Sequence changes in a minibinder against an NlpC/P60 domain-containing protein

The target is an NlpC/P60 domain-containing protein from Pseudomonadota.

Target sequence: MRVILILFSVLYLSGCLGQPPQALEKPGVYKQVLAVNLSNGPLVKQLLLDQYAEWKGTPYKLGGLNKKGIDCSGFIFMTFKFKLGLAIPRSTELQVKEGIEVSKDQLRTGDLVFFKTGLSVRHVGVYLGDSKFLHASKRVGVTISSLKNSYWSSHYWVSKRM

Starting binder sequence: MSLKERIRKIFRIIFSKMEKILKNMTDPELRDEYLEKYLKLLDIMEKYDPKVANKAYDFYLEFQDQ

Predicted structure:
């Protein structure tokens, strides 16, 4: 999509300003949290498991960023922002450029694991320890999967420590 | 000014206007449709200005619930 399409969207949406001047009430918004020390493995794992309990089974939706649907990098973005207190990019393309590269055998809880799952298709999860990672799966939604699973093992790309 | 920087400035203007429109929109179905377009434009904008995009994601997240 190009800048021209964005400009047309703004012009069309401006025509919808006949709305009443009703106040916007937004209770229950996501809260910012203090940055977590990512080297505190037990705390990071606890917070990631809390995130899993909260989001478990949320369906996958490309471009999604809420409980009605969320994509893989969106889930990582939400997890880091609201459980770990850390701002990271929203897209997988930018997330993989962050942090320092970590070898698969030196993974710790909280490291990002990236996969190449199709032609120009990338996937991301967050490592939980014990060869497990938390992610929004295209097939089943937010879940925990194993790096020892043949599909994930064969599509493994790179890991990043934030 | 580079083309990339011109695009960044246009995006900032567009998102400011869209946020104002969203704050005054009360029809839930129209608002949800408009929010999806807002999110899609945010995803595009992130490539040009990740910092501004992160702040705009904050608006989206605060606004999308209920």
């Amino acid at each position: 999509m190009r800048v021209i399409l964005i400009l047309f969207s703004v012009l069309y949406l401006s025509g919808c300003l006949g709305q009443p001047p009703q106040a916007l009430e937004k209770p229950g918004v996501y809260k910012q949290v203090l940055a977590v020390n990512l080297s505190n493995g037990p705390l990071v794992k606890q917070l990631l498991l809390d995130q899993y309990a909260e989001w478990k089974g949320t369906p996958y939706k490309l471009g999604g960023l809420n409980k009605k649907g969320i994509d893989c990098s969106g889930f990582i973005f939400m997890t880091f922002k609201f459980k770990l207190g850390l701002a990271i990019p929203r897209s997988t393309e930018l997330q993989v450029k962050e942090g320092i590269e970590v070898s698969k055998d030196q993974l710790r809880t909280g490291d990002l694991v990236f996969f190449k799952t199709g032609l120009s298709v990338r996937h991301v999860g967050v490592y939980l320890g014990d060869s497990k990672f938390l992610h929004a799966s295209k097939r089943v939604g937010v879940t925990i999967s194993s790096l020892k699973n043949s599909y994930w093992s064969s599509h493994y790309w790179v890991s990043k420590r934030m | 000014m580079s083309l990339k920087e011109r695009i960044r400035k246009i995006f900032r203007i567009i998102f400011s206007k869209m946020e104002k429109i969203l704050k005054n929109m009360t029809d839930p179905e129209l608002r949800d449709e408009y929010l999806e377009k807002y999110l899609k434009l945010l995803d595009i904008m992130e490539k040009y200005d990740p910092k501004v995009a992160n702040k705009a994601y904050d608006f989206y997240l605060e606004f999308q619930d209920q």

All structures and outcomes here are computed rather than measured, with the effect of each change inferred from how the modelled interface scores.

The first step applies E36L/L41G/E62D to the starting binder, and the result is inferior by the score. Neither sequence has a reliable placement on the target, so contacts offer no explanation. The flexible glycine may weaken helix 2, but the starting design is kept without that idea being tested separately.

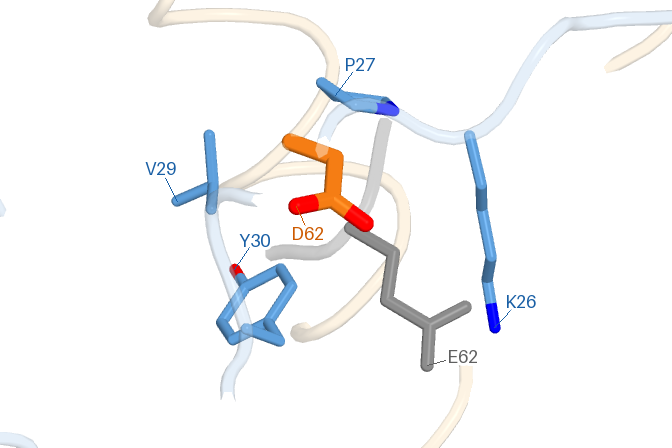
Binder change E62D near target K26, P27, V29 and Y30, with the old side chain gray, the new one orange and the target's residues blue. Throughout, dashed lines are the polar contacts of just the one model drawn; the text goes by what most predictions agree on, which may be fewer bonds.

The next step, L61F/F63M/Q64E in helix 3, leaves the score essentially unchanged. The binder still has no definite position, so this says little about what these sites prefer. The starting sequence remains the working design.

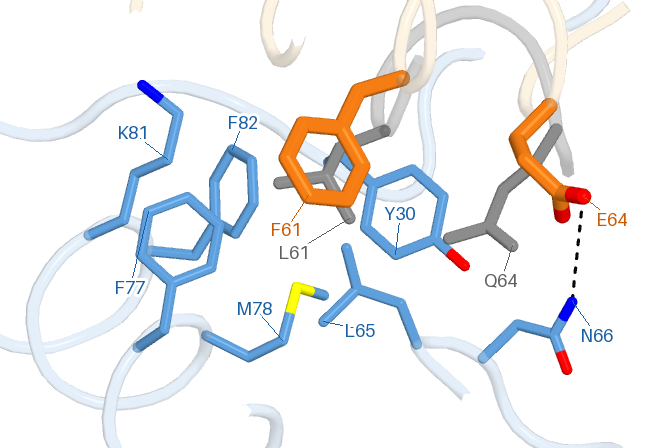
Binder changes L61F and Q64E, with target Y30, L65, N66, F77, M78, K81 and F82.

With D32E/D43N/N54Q, the modelled interaction gets much stronger, and the binder now adopts a well-defined pose. In helix 2, E32 forms a salt bridge with target K68, and N43 hydrogen-bonds to the backbone of target G63. In helix 3, Q54 hydrogen-bonds to the backbone of target I88. Two changes add a methylene group of reach, while D43N replaces a charged acceptor with an amide that can also donate a hydrogen bond. Amides suit exposed loop backbone like this, though no single change can be given the credit. All three enter the working design.

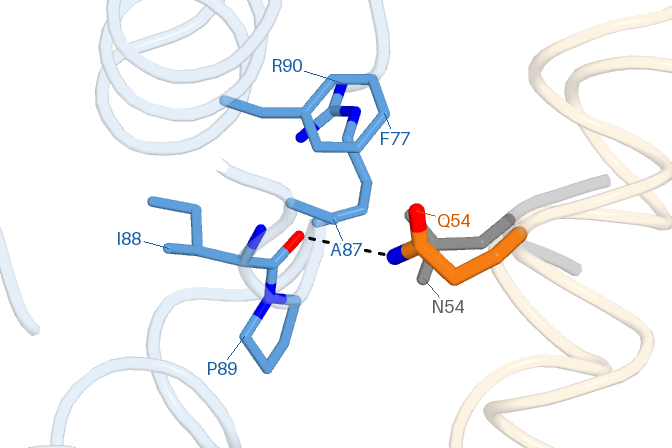
Binder change N54Q, with target F77, A87, I88, P89 and R90.

F11Y/I14R/E32R/E36D is predicted to be tolerated, with no real gain or loss. The pose shifts, and helix 1 gives up packing against the target's N-terminal stretch: binder positions 11, 14, 18 and 21 lose target V3, L7, V10 and S14, respectively. Binder R32 only grazes target K68, and the shorter D36 loses the salt bridge that E36 makes with target K61. That so much can go at no net cost suggests these contacts are peripheral. The changes are not kept.

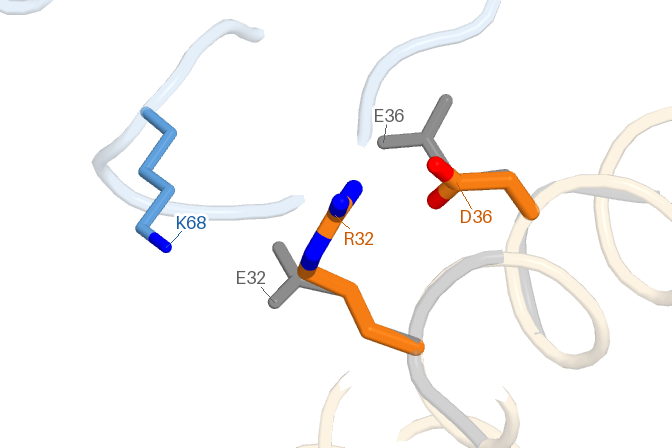
Binder changes E32R and E36D with target K68, the old binder superimposed on the new pose.

The predicted effect of F11R/Y57H/Q64L is strongly negative, and the variant cannot be placed with confidence. In the working design, binder F11 rests on target V3, Y57 packs against target L65, F77 and R90, and Q64 hydrogen-bonds to target N66. Histidine offers a smaller, more polar ring, and leucine has no side-chain group for hydrogen bonding. Since the V3 contact was just lost without net harm, the helix 3 changes are the likelier causes.

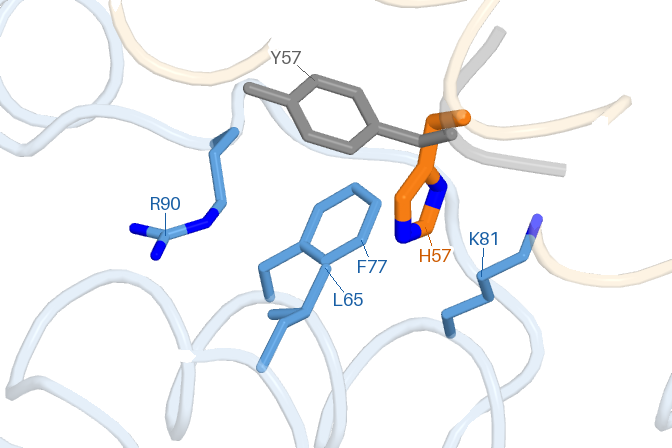
Binder change Y57H with target L65, F77, K81 and R90, the variant superimposed on the earlier design's pose.

I14T/N24Q/R31K/Q64V is expected to reduce affinity sharply. Binder positions 14 and 24 lose their packing on target L7 and P21, while position 31 has no lasting contact either way. Valine at 64 only brushes target N66, where glutamine makes a hydrogen bond, and the unchanged binder N43 loses its bond to target G63. The loss of two polar anchors may explain the drop, and the working design stays as it is.

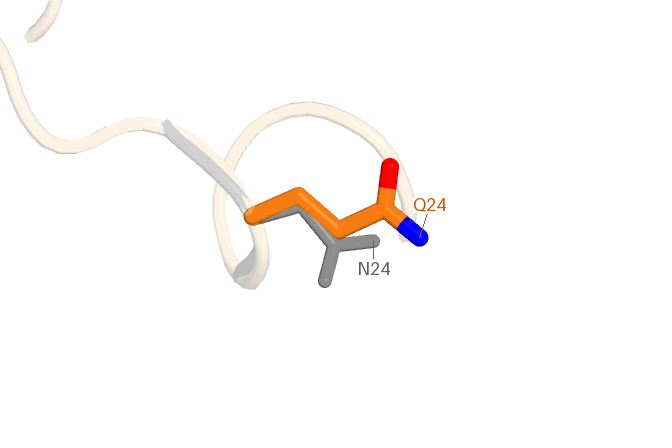
Binder change N24Q, the old binder superimposed on the new pose, with no target residue near enough to draw.

M18G/E36G/E46A/Q64G is predicted to be severely damaging, and no dependable pose remains. Binder E46 normally hydrogen-bonds to the backbone of target R90 and S91, makes a further bond to S91, and packs against R90 and L94. Alanine cannot supply that network. The glycines remove the binder side chains that meet target V10, K61 and N66, and put a poor helix former into each of the three helices. Lost contacts and a weaker fold are both plausible causes.

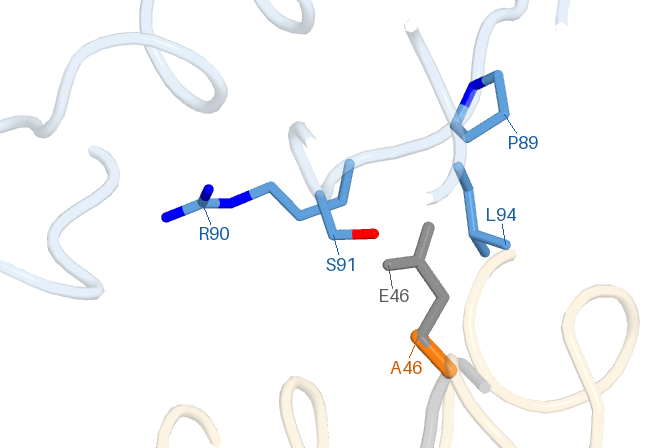
Binder change E46A with target P89, R90, S91 and L94, the variant superimposed on the earlier design's pose.

K9R/D27N/E33K/I44K is superior by the score. None of the new side chains makes a persistent contact with the target. Of the old ones, only I44 touches it at all, glancing off target R2, V3 and I6. The set makes the binder more positive and replaces a hydrophobic side chain with a charged one, which might favor its fold or orientation, but the contacts do not explain the gain. All four changes are carried forward.

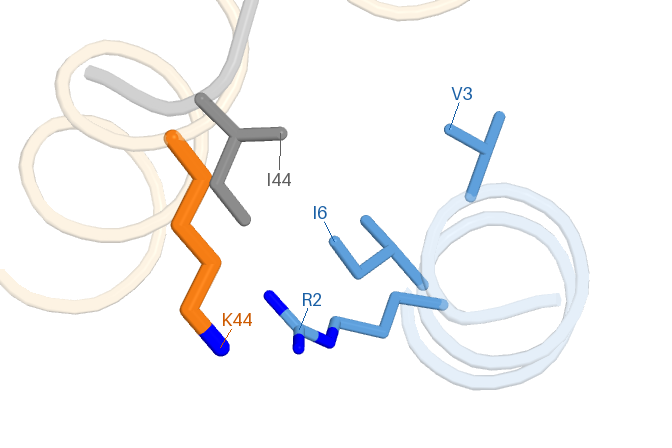
Binder change I44K, with target R2, V3 and I6.

Against this updated working design, L41Y/N43T/Y57M/Q66Y makes the modelled interaction much weaker. The pose moves and several contacts appear. Binder Y41 packs on target I6, Y66 packs on target K26 and bonds to its backbone, and M57 keeps tyrosine's three partners. Binder E36 pairs with target K61, Q64 bonds to the backbone of target L65, and L61 gains target F77 while losing L65. However, T43 trades the bond to target G63 for packing on R90, and binder Q54 loses its bond to target I88. The added contacts apparently do not make up for those backbone anchors, or perhaps for the aromatic ring at 57.

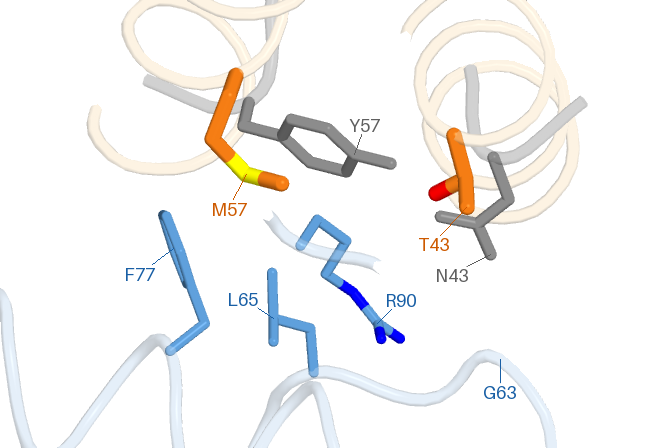
Binder changes Y57M and N43T, with target G63, L65, F77 and R90.

I14T/K23R/N24Q/M45A is expected to reduce affinity. None of these binder positions has a stable contact with the target before or after, yet the pose shifts. Shrinking I14 and M45 could loosen the packing between the binder's own helices, although the target contacts cannot confirm this. The set is dropped.

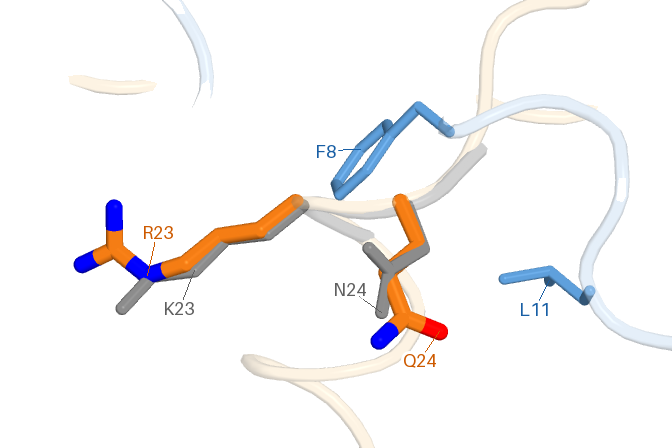
Binder changes N24Q and K23R with target F8 and L11, the old binder superimposed on the new pose.

N24Q/M45A/L61F is far inferior by the score. Positions 24 and 45 again stay clear of the target. Binder L61 sits against target L65, M78, K81 and F82, and phenylalanine keeps all four while adding F77. The pose shifts, with binder D65 coming to rest on target V29 and Q64 losing its bond to target N66. The larger ring may push the end of helix 3 out of position. Its companions also appear in the preceding unfavorable set, however, so it cannot take the blame alone.

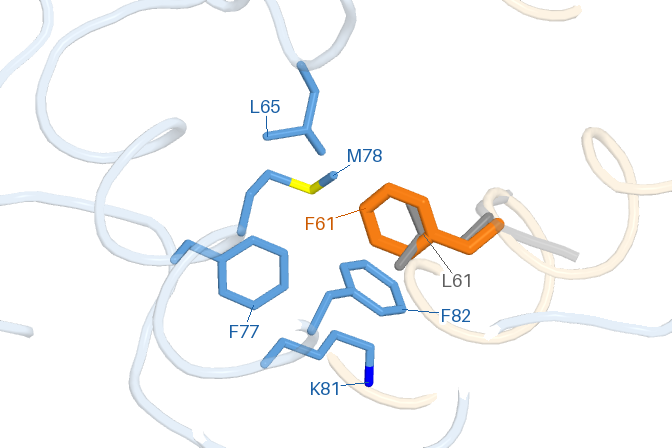
Binder change L61F with target L65, F77, M78, K81 and F82, the old binder superimposed on the new pose.

For K17N/E46H/Y57H, the predicted effect is heavily negative, and the binder has no clear placement. K17 has no regular target partner to lose. The other changes strike binder residues that both pack on target R90. Histidine at 46 lacks the carboxylate that engages the target's R90 and S91 backbone, and at 57 it offers less nonpolar surface to target L65 and F77. Both variants carrying Y57H lose their pose, though each has other changes too.

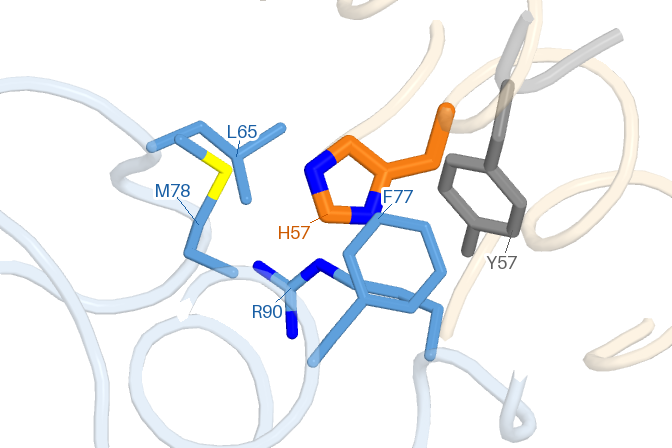
Binder change Y57H, with target L65, F77, M78 and R90.

I14V/M25F/Q54V/L61M is expected to lower affinity greatly. Binder V14 and F25 gain packing on target L7 and L17. M61 retains target L65, M78 and F82, and exchanges K81 for Y30. Valine at 54, short and nonpolar, cannot make glutamine's bond to target I88 and loses steady contact altogether. Extra packing on the target's N-terminal stretch again seems a poor substitute for a backbone hydrogen bond.

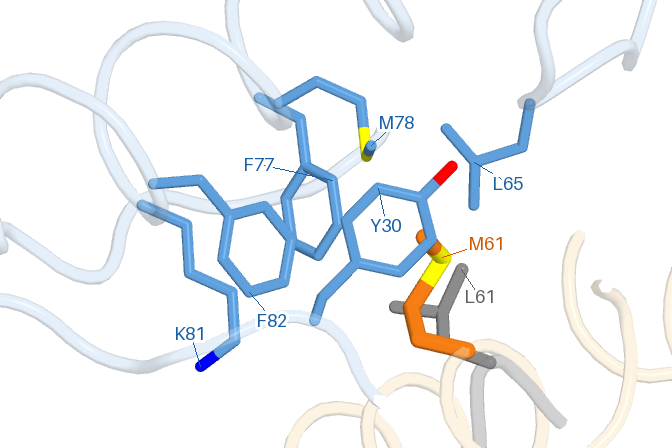
Binder change L61M, with target Y30, L65, F77, M78, K81 and F82.

The modelled interaction gets far weaker with K37Y/N43D/Q54E. Binder position 37 has no consistent target contact in either form. The other two changes turn amides into acids of nearly the same shape, and the bonds to target G63 and I88 both vanish as the pose shifts. D43 just touches target R90, and E54 just touches target A87. A carboxylate cannot donate a hydrogen bond, so the likely reading is that these binder positions need to offer an NH to backbone carbonyls.

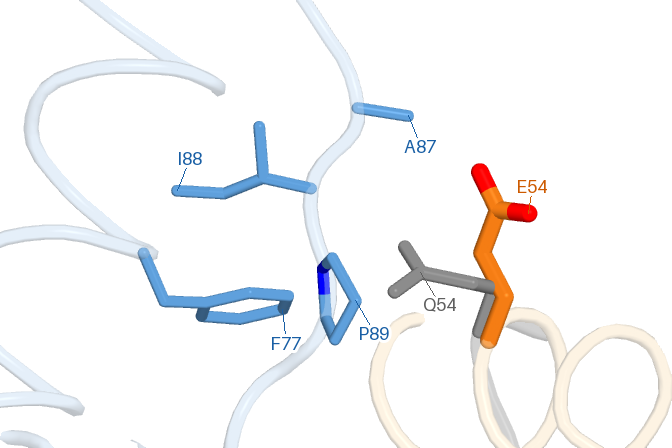
Binder change Q54E, with target F77, A87, I88 and P89.

K23Q/D65N/Q66L is predicted to be about neutral. Binder position 23 stays out of contact, N65 picks up a faint touch on target V29, and L66 loses glutamine's equally faint contact with target E25 and K26. The binder's last two residues appear to contribute little, and the working design is unchanged.

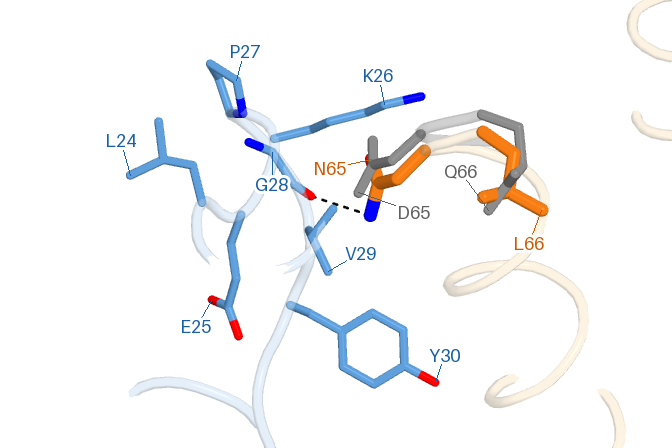
Binder changes Q66L and D65N, with the target stretch from L24 to Y30.

T26Q/L39S/M45F is predicted to be highly damaging. Only position 39 meets the target, where binder leucine packs on target L65 but the small, polar serine merely skims G63. Binder N43, one helical turn along, loses its bond to target G63, while Q64 gains one to the backbone of target L65. L39 may therefore both cover a hydrophobic side chain and hold N43 in place, although M45F could also disturb the fold.

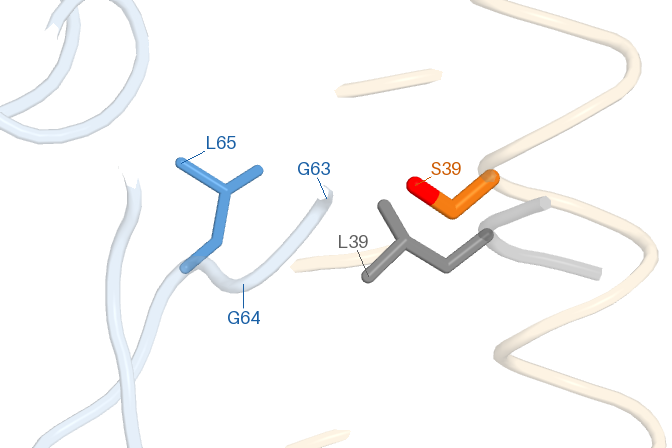
Binder change L39S, with target G63, G64 and L65.

Y34N/K47Y/E62D/Q66E is much inferior by the score, and the pose becomes uncertain. The original binder residues do little at the interface: Y34 has no steady contact, K47 grazes target L94, E62 grazes E25, and Q66 grazes E25 and K26. Such slight contacts do not account for so large a drop. Losing Y34 might destabilize the binder itself.

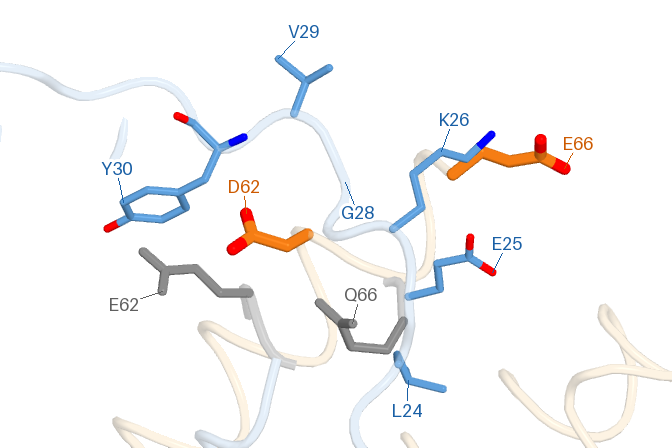
Binder changes E62D and Q66E, with target L24, E25, K26, G28, V29 and Y30.

The best design overall combines D32E/D43N/N54Q with K9R/D27N/E33K/I44K. It is far superior to the start by the score and has a confidently predicted interface.

Final binder sequence: MSLKERIRRIFRIIFSKMEKILKNMTNPELREKYLEKYLKLLNKMEKYDPKVAQKAYDFYLEFQDQ

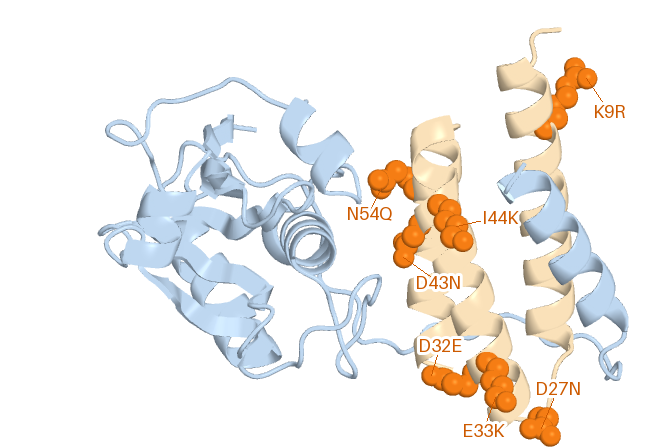
The whole final complex, with the target pale blue, the binder pale orange and the side chains that differ from the start as orange spheres.

For this target, the predictions favor a binder that uses helices 2 and 3 to cover a hydrophobic patch and hydrogen-bond to the loops around it. Binder L39, Y57, Y60 and L61 all pack on target L65, with Y57 extending to target F77 and R90, and L61 to target M78, K81 and F82. The preferred side chains are leucine at 39 and 61 and tyrosine at 57. Y60 is never varied.

Around that patch, the predictions favor amides at binder N43, Q54 and Q64, facing the backbone of target G63, the backbone of I88, and N66, respectively. They also favor glutamate at 46 for the target's R90 and S91. Binder D58 pairs with target K81 but is untested, while the salt bridge from E32 to target K68 appears dispensable.

The predictions argue against acids or short branched residues at 43 and 54, histidine or methionine at 57, nonpolar residues at 64, serine at 39, replacing E46 and putting glycine in the helices. They give no support to seeking more contact with the target's N-terminal stretch, and they suggest care with binder Y34 and M45 even though neither holds the target. Every change is tested in company, so these preferences are inferences from combinations.